# Substitutions in a minibinder against a bacterial zinc-ribbon domain-containing protein

Target, a bacterial zinc-ribbon domain-containing protein: MRGIEVSEVRIKLASDPDEKLLAYCSVTLNNALVIKDLKIIQGEAQPFVAMPSRKITDKCPRCGSKNHLRAKFCNDCGTKLKPNRAETDARGRAKLHFDLVHPICAEVREYVHDKIVQAYQAEAVRQTPSGRQPRATLEGDDMMAPDAT

Starting minibinder: GLSPGNFFALPPDPDAPVELALLLPGPDGRIRRIDFPVRYGPDGNPVMNPTRERPADENEEDELSPAERAEFEAAARARLREILAQMFPRPQ

Structure prediction before any mutation:
Amino acid sequence: MRGIEVSEVRIKLASDPDEKLLAYCSVTLNNALVIKDLKIIQGEAQPFVAMPSRKITDKCPRCGSKNHLRAKFCNDCGTKLKPNRAETDARGRAKLHFDLVHPICAEVREYVHDKIVQAYQAEAVRQTPSGRQPRATLEGDDMMAPDAT
Amino acid sequence: GLSPGNFFALPPDPDAPVELALLLPGPDGRIRRIDFPVRYGPDGNPVMNPTRERPADENEEDELSPAERAEFEAAARARLREILAQMFPRPQ
């Protein structure tokens, strides 16, 4: 095996239209290795791929259980946790997640991203909403039908 | 530039394994899937203990015998170690 090939992308479209999360996906490399738990998230101009990540945790000072950094109370014992427990990055933003898998360079990231986004777009087209009452009120509302372009 | 074999990095964190899966032929000739939570230990070596194997086709419920399972898991661990060395440089 020389180099990398995205041999399969599996897409599960997200069901909540009010969220920026568009889909869950997995990527199979060279017909052999599956990376799971990637997400496709709506950006301002276009979708982007989020690598698998975990929320950073720290230990409760009273019971020692792990809590994510935005938790206000310990999930186990209910003790109030200090605010602002996250470290900050160079821009002053709180670091709340770390990636479990990270492309080592932009070339790998763009290749994998493009393959995943192409698969997402194909899947989104296949799942058409035409099985519903597609325009029962649309005919009434569309007496002033908008310009197509 | 990129050389063949180094494409991704994993964090050296024993508390946050990444869920990978491997696809390879089983003793029955069918492609089987085995899940590996992978992390790097303090010495920089990967820790790979399989959690479950199954046919890659989710509609098949054929089980391997204990001897076949042991053989498959050994082959899968060896293959994954090879893939990790090729695609995931060790943390340093």

All structures and binding effects described here came from computation, and none was measured.

Step 1. A21G and E63D together were predicted to stabilize the complex relative to the starting design. Binder A21, in the second strand, had packed against target V34 and shared a backbone hydrogen bond with it. Glycine kept the bond and gave up the packing, while binder L20 lost touch with target I35. Loop position 63 had no lasting target contact as either residue. These contacts did not explain the gain. The variant became the reference, the design on which further steps were built.

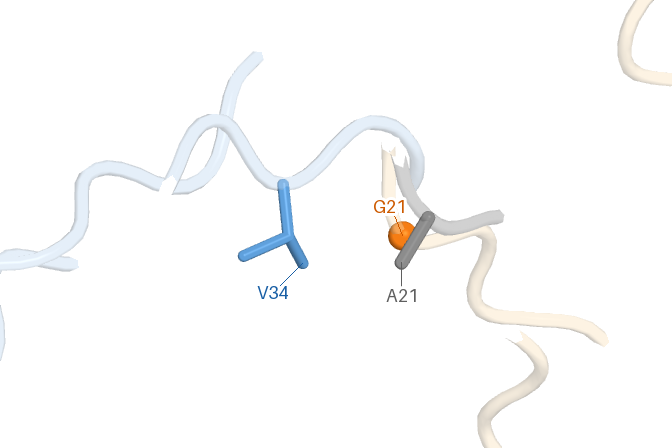
A21G beside target V34, with the old side chain in gray, the new one in orange and target residues in blue. The close-ups each come from a single predicted structure, whose polar contacts are dashed; the discussion ignores those that don't recur across predictions.

Step 2. With F7Y and L22Q, the complex was predicted to be much less stable. Like the phenylalanine before it, binder Y7 lay against target G3, I4 and V108 and made a backbone hydrogen bond to I104. Strand position 22 only grazed target A32 in either form. Both substitutions added polarity, which may have been costly in nonpolar surroundings, but the contacts showed no clear cause. The reference stood.

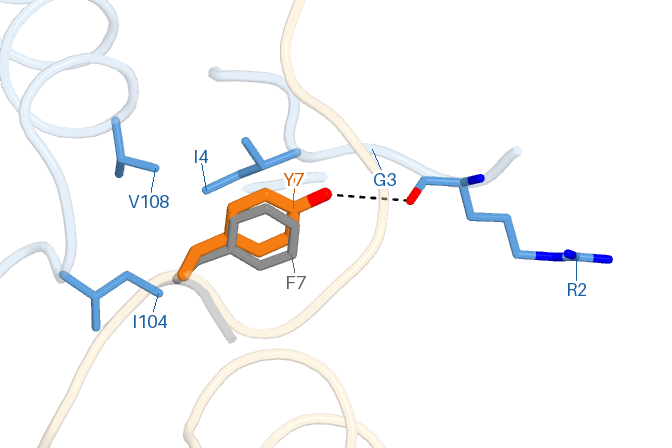
F7Y with target G3, I4, I104 and V108.

Step 3. F7P with G21S was predicted to destabilize the complex severely, and both were dropped. No reliable binding pose emerged. Proline lacks an amide hydrogen and restricts the backbone, so it could have disturbed the hydrogen bond from binder position 7 to target I104, besides removing the aromatic ring. Any effect of serine opposite target V34 could not be separated from this.

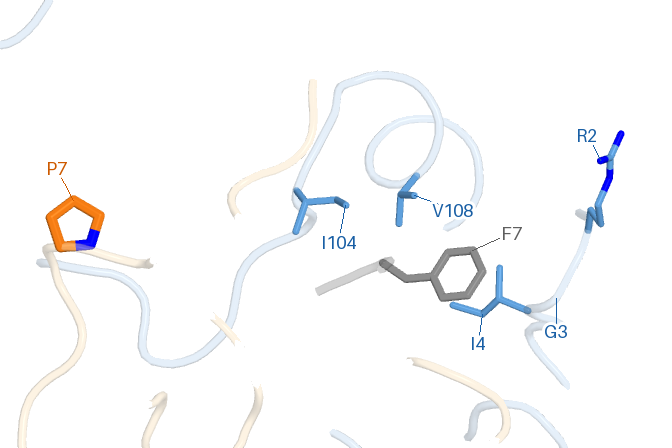
F7P laid onto the reference pose, near target G3, I4, I104 and V108.

Step 4. A large destabilization was predicted for G21D and R33L, leaving the reference unchanged. Binder D21 kept the backbone bond to target V34, packed against V34 and K36, and formed a salt bridge with K36. In the binder's third strand, leucine removed the positive charge of R33 near target K36 but also lost its packing on V34. The apparently better charge pairing was not enough, perhaps because aspartate suited the spot beside valine poorly.

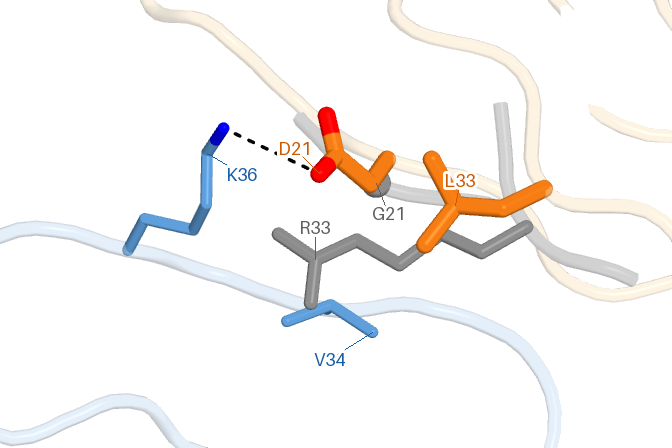
G21D and R33L with target V34 and K36.

Step 5. N6E and V18P were also predicted to destabilize the complex greatly and were not kept. Binder N6 had only brushed target I104, whereas V18 had packed on target L100 from the second strand. The variant could not be placed with confidence. Proline distorting that strand was a plausible cause, though the new charge at position 6 may have contributed.

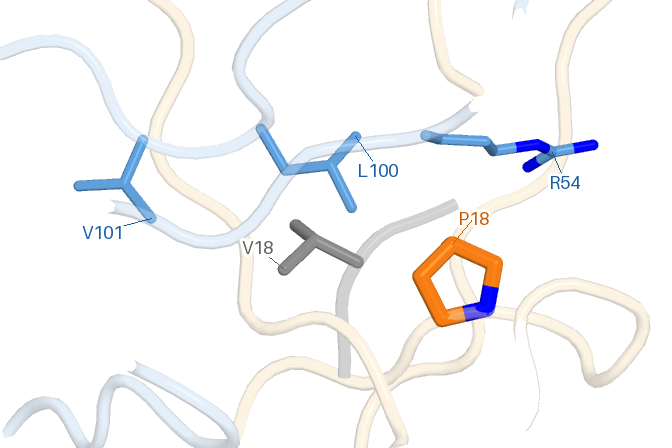
V18P with target R54, L100 and V101.

Step 6. D15E combined with G21A was predicted to destabilize the complex, so the reference stayed. Binder E15 retained the salt bridge that aspartate had made from its loop to target K66. Alanine restored the packing on target V34 and kept the backbone bond. Together with step 1, this suggested that glycine suited position 21 better despite touching less, although neither comparison isolated it.

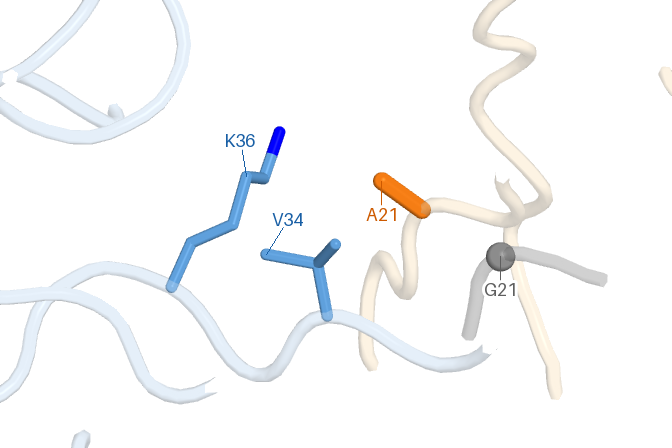
G21A with target V34 and K36.

Step 7. The pair P11N and F88L was predicted to stabilize the complex and was carried forward as the new reference. Binder P11 had packed on target F98 and L100. Asparagine stayed against F98 and gained a backbone hydrogen bond to L100, probably because it has the amide hydrogen that proline lacks. This extended the pairing beside the bond from binder A9 to target H102. Position 88 lost its contact with target L33, as did binder L20, while binder P4 settled against target L29, N30 and L33.

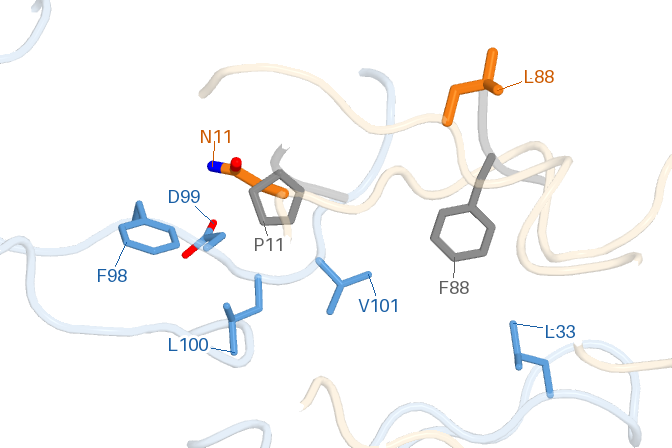
P11N and F88L with target L33, F98 and L100.

Step 8. Introducing F7Q and L23Q was predicted to destabilize the complex, and neither was retained. Binder Q7 held the backbone bond to target I104 and the packing on I4 and V108, but no longer reached G3. Binder Q23 kept its backbone bond to target A32 while losing leucine's packing on N31 and A32. With both bonds intact, the exchange of nonpolar side chains for polar ones was the likelier cost.

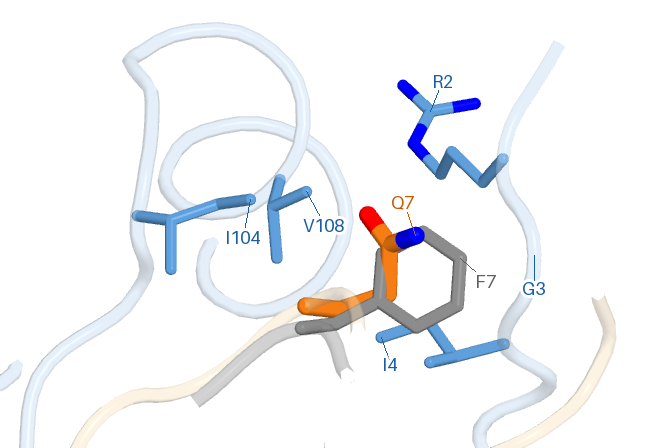
F7Q with target G3, I4, I104 and V108.

Step 9. G5F and L20I brought a large predicted loss of stability and were discarded. Binder F5 packed on target L33, which glycine had hardly reached. Strand position 20 switched from target I35 to L33 on becoming isoleucine, and binder F7 lost contact with target G3. Crowding around L33, or the loss of a flexible glycine in the loop, may have outweighed the added hydrophobic surface.

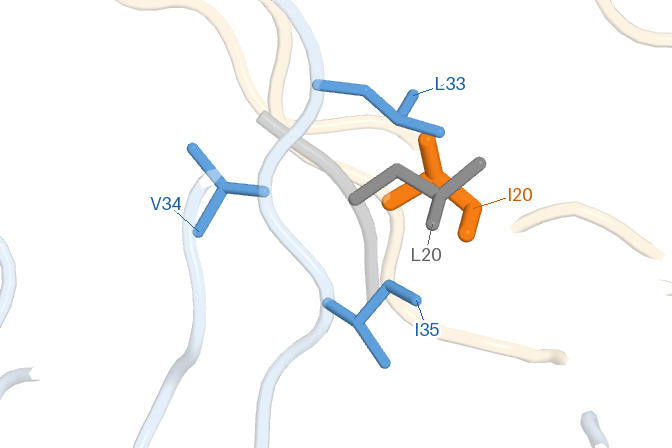
L20I with target L33, V34 and I35.

Step 10. N11S with R33E was predicted to leave stability about the same, and the reference was kept. Binder S11 preserved the backbone bond to target L100 without packing on F98, consistent with the backbone mattering most here. Binder E33 replaced arginine's like-charge approaches to target R10 and K36 with salt bridges to both, but no longer packed on V34. Exposed salt bridges often yield little because water competes for the charges, though the two substitutions might also have offset each other.

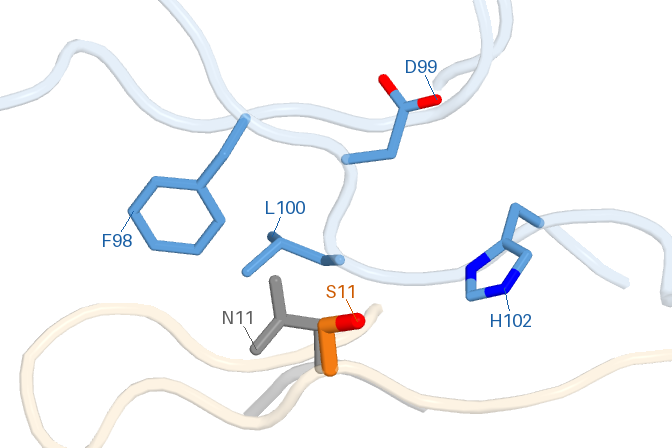
N11S with target F98, D99, L100 and H102.

Step 11. F8M and P17L were predicted to destabilize the complex sharply and were set aside. The variant had no dependable pose. Binder F8, in the first strand, had filled a largely hydrophobic pocket formed by target I4, L29, I35, M51, V101, H102, P103 and V108, whereas P17 had scarcely touched target L100. Flexible methionine probably filled the pocket less well than a broad, rigid ring, although losing proline could also have loosened the binder's loop.

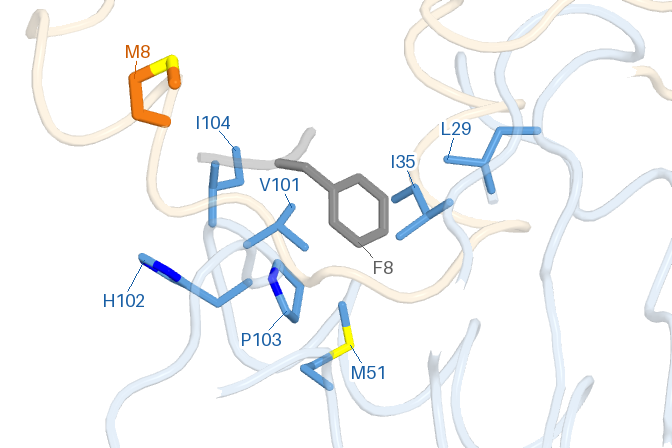
F8M laid onto the reference pose, among target L29, I35, M51, V101 and P103.

Step 12. Little change in stability was predicted for L23A and L24R, which were not adopted. Binder A23 kept both the backbone bond and the packing with target A32, losing only the contact with N31. Binder R24 skimmed target N31, where leucine had made no consistent contact. This end of the second strand therefore seemed not to need a large side chain at position 23.

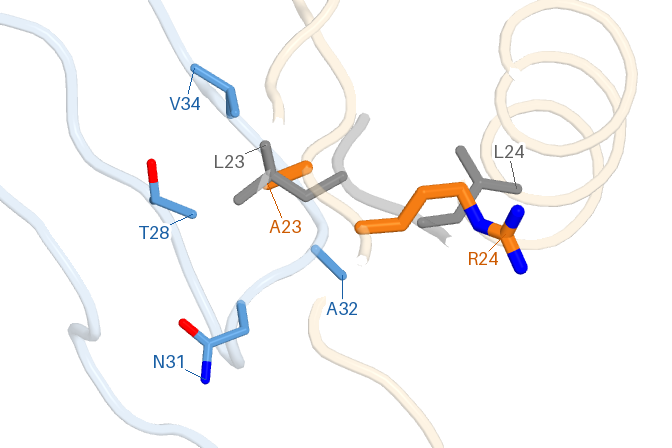
L23A and L24R with target N31, A32 and V34.

Step 13. N11P and D15E were predicted to destabilize the complex strongly, and the reference held. Back at binder position 11, proline packed on target L100 but lost the backbone bond to it and the contact with F98. Binder E19 also lost its backbone bond to target K36, while E15 still formed a salt bridge with target K66. Weaker backbone pairing was the most apparent cause, though D15E had also been part of the loss in step 6.

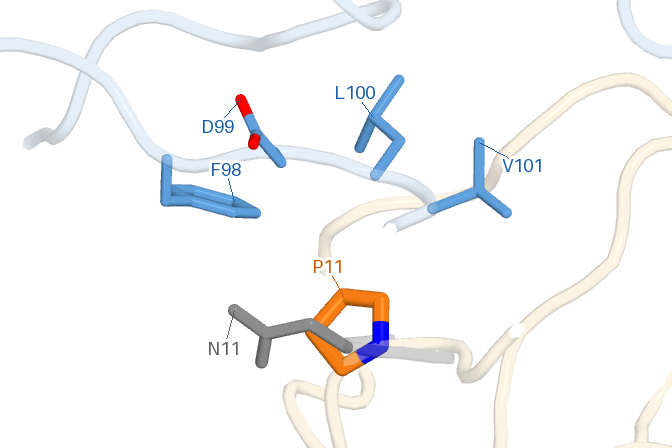
N11P with target F98, D99, L100 and V101.

Step 14. For A9N with E19D, the prediction was a much less stable complex, and both were abandoned. Binder N9 kept the backbone bond to target H102 but lost alanine's packing there. Binder D19 still touched target K36, but lost the backbone bond to it and moved away from the like-charged D37. Binder P4 also left target L29, N30 and L33. Asparagine and aspartate both favor strands poorly, which may have loosened the pairing.

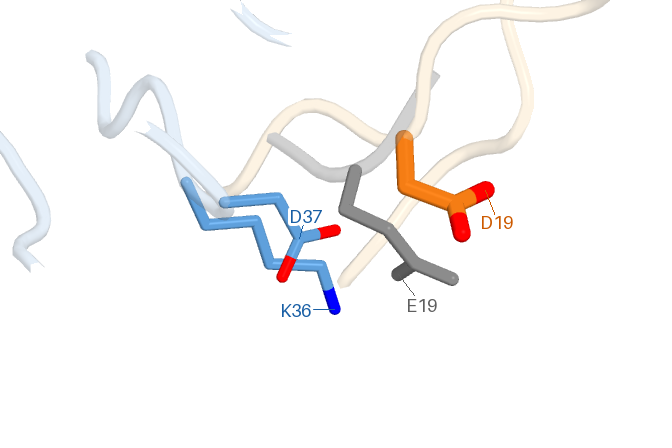
E19D with target K36 and D37.

Step 15. F7L and L20E were predicted to destabilize the complex heavily and went no further. No trustworthy pose was obtained. Binder L20 had packed on target I35, part of the pocket around binder F8, so glutamate would probably have brought a charge into hydrophobic surroundings. Leucine also removed the ring that had covered target G3, I4 and V108, and the two effects could not be told apart.

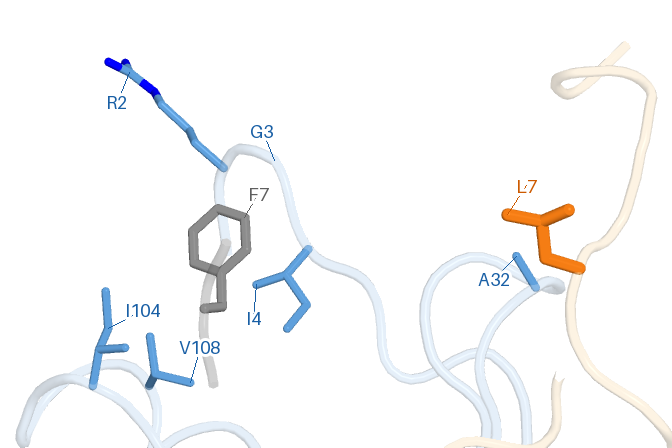
F7L laid onto the reference pose, near target G3, I4, I104 and V108.

Step 16. Combining N11P with G21A was predicted to cause a large destabilization, so neither reversion was kept. Binder P11 again lost the backbone bond to target L100 and the packing on F98, while A21 regained contact with target V34. The loss recurred without D15E, strengthening the inference that proline suited position 11 poorly, although alanine may have shared the cost.

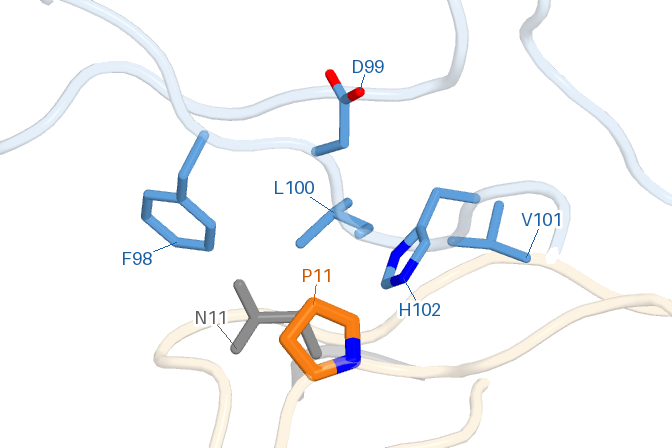
N11P with target F98, L100, V101 and H102.

Step 17. F7N with D15W was predicted to destabilize the complex, and the reference remained. Like glutamine earlier, binder N7 kept the backbone bond to target I104 and touched I4 and V108, but missed G3. Binder W15 packed against target K66 in place of the salt bridge. Either the smaller, polar side chain at position 7 or the missing charge pair could have accounted for the loss.

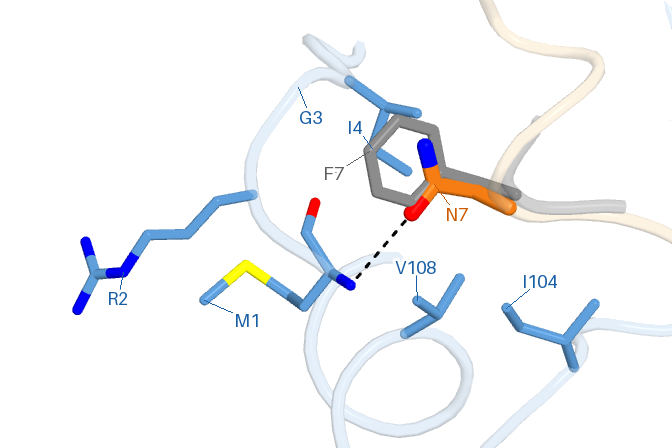
F7N with target G3, I4, I104 and V108.

Step 18. F8H and A16P were predicted to destabilize the complex greatly and were not carried forward. The variant could not be positioned reliably. Histidine is smaller and more polar than phenylalanine, and probably matched the pocket around binder position 8 poorly. Proline may also have reshaped the loop where binder A16 had packed on target R54.

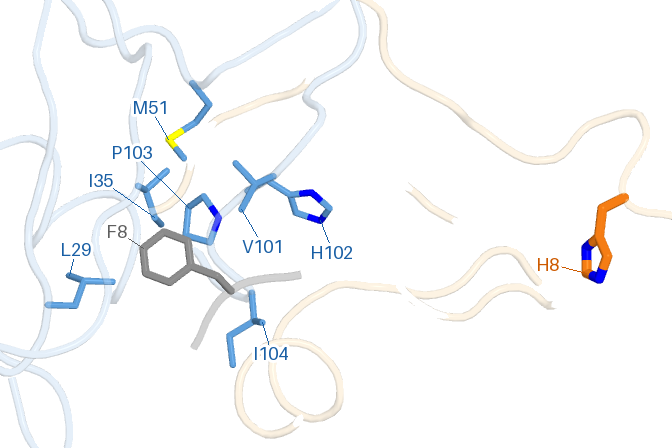
F8H laid onto the reference pose, among target L29, I35, M51, V101 and P103.

The best design overall was the reference from step 7, carrying A21G, E63D, P11N and F88L. It was predicted to form a far more stable complex than the starting design, with a confidently modelled interface.

Final minibinder: GLSPGNFFALNPDPDAPVELGLLLPGPDGRIRRIDFPVRYGPDGNPVMNPTRERPADENEEDDLSPAERAEFEAAARARLREILAQMLPRPQ

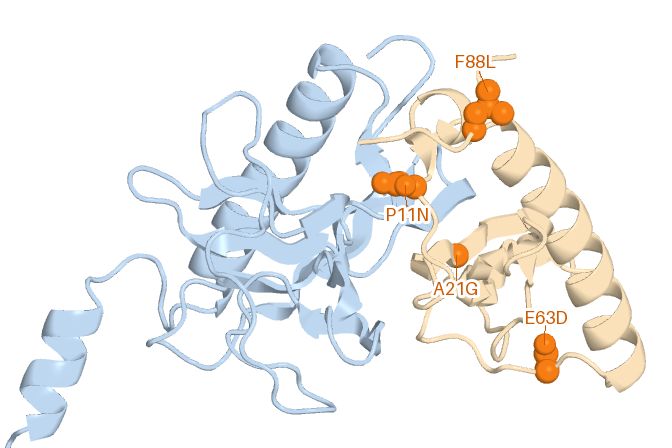
The final complex, with the target in pale blue, the binder in pale orange and side chains that differ from the start as orange spheres.

The predictions favored a binder that paired its backbone with two stretches of the target. Binder positions 7, 9 and 11 bonded to target I104, H102 and L100, and binder positions 19, 21 and 23 to target K36, V34 and A32. Asparagine or serine served at position 11 and leucine or alanine at 23, while glycine fared best at 21. Binder A9 and E19 appeared worth keeping.

The favored hydrophobic core was binder F8 in the pocket around target L29, I35, V101 and P103, flanked by F7 on target I4 and V108 and L20 on target I35. Every variant that altered one of these three was predicted to lose stability, although each carried a second substitution. At the edges, the best design kept salt bridges from binder D13, D15 and D35 to target R54, K66 and K36, but variants with new salt bridges showed no predicted gain. The predictions argued against proline at binder positions 7, 11 and 18, polar side chains at 7, 8 and 20, and added bulk at 21.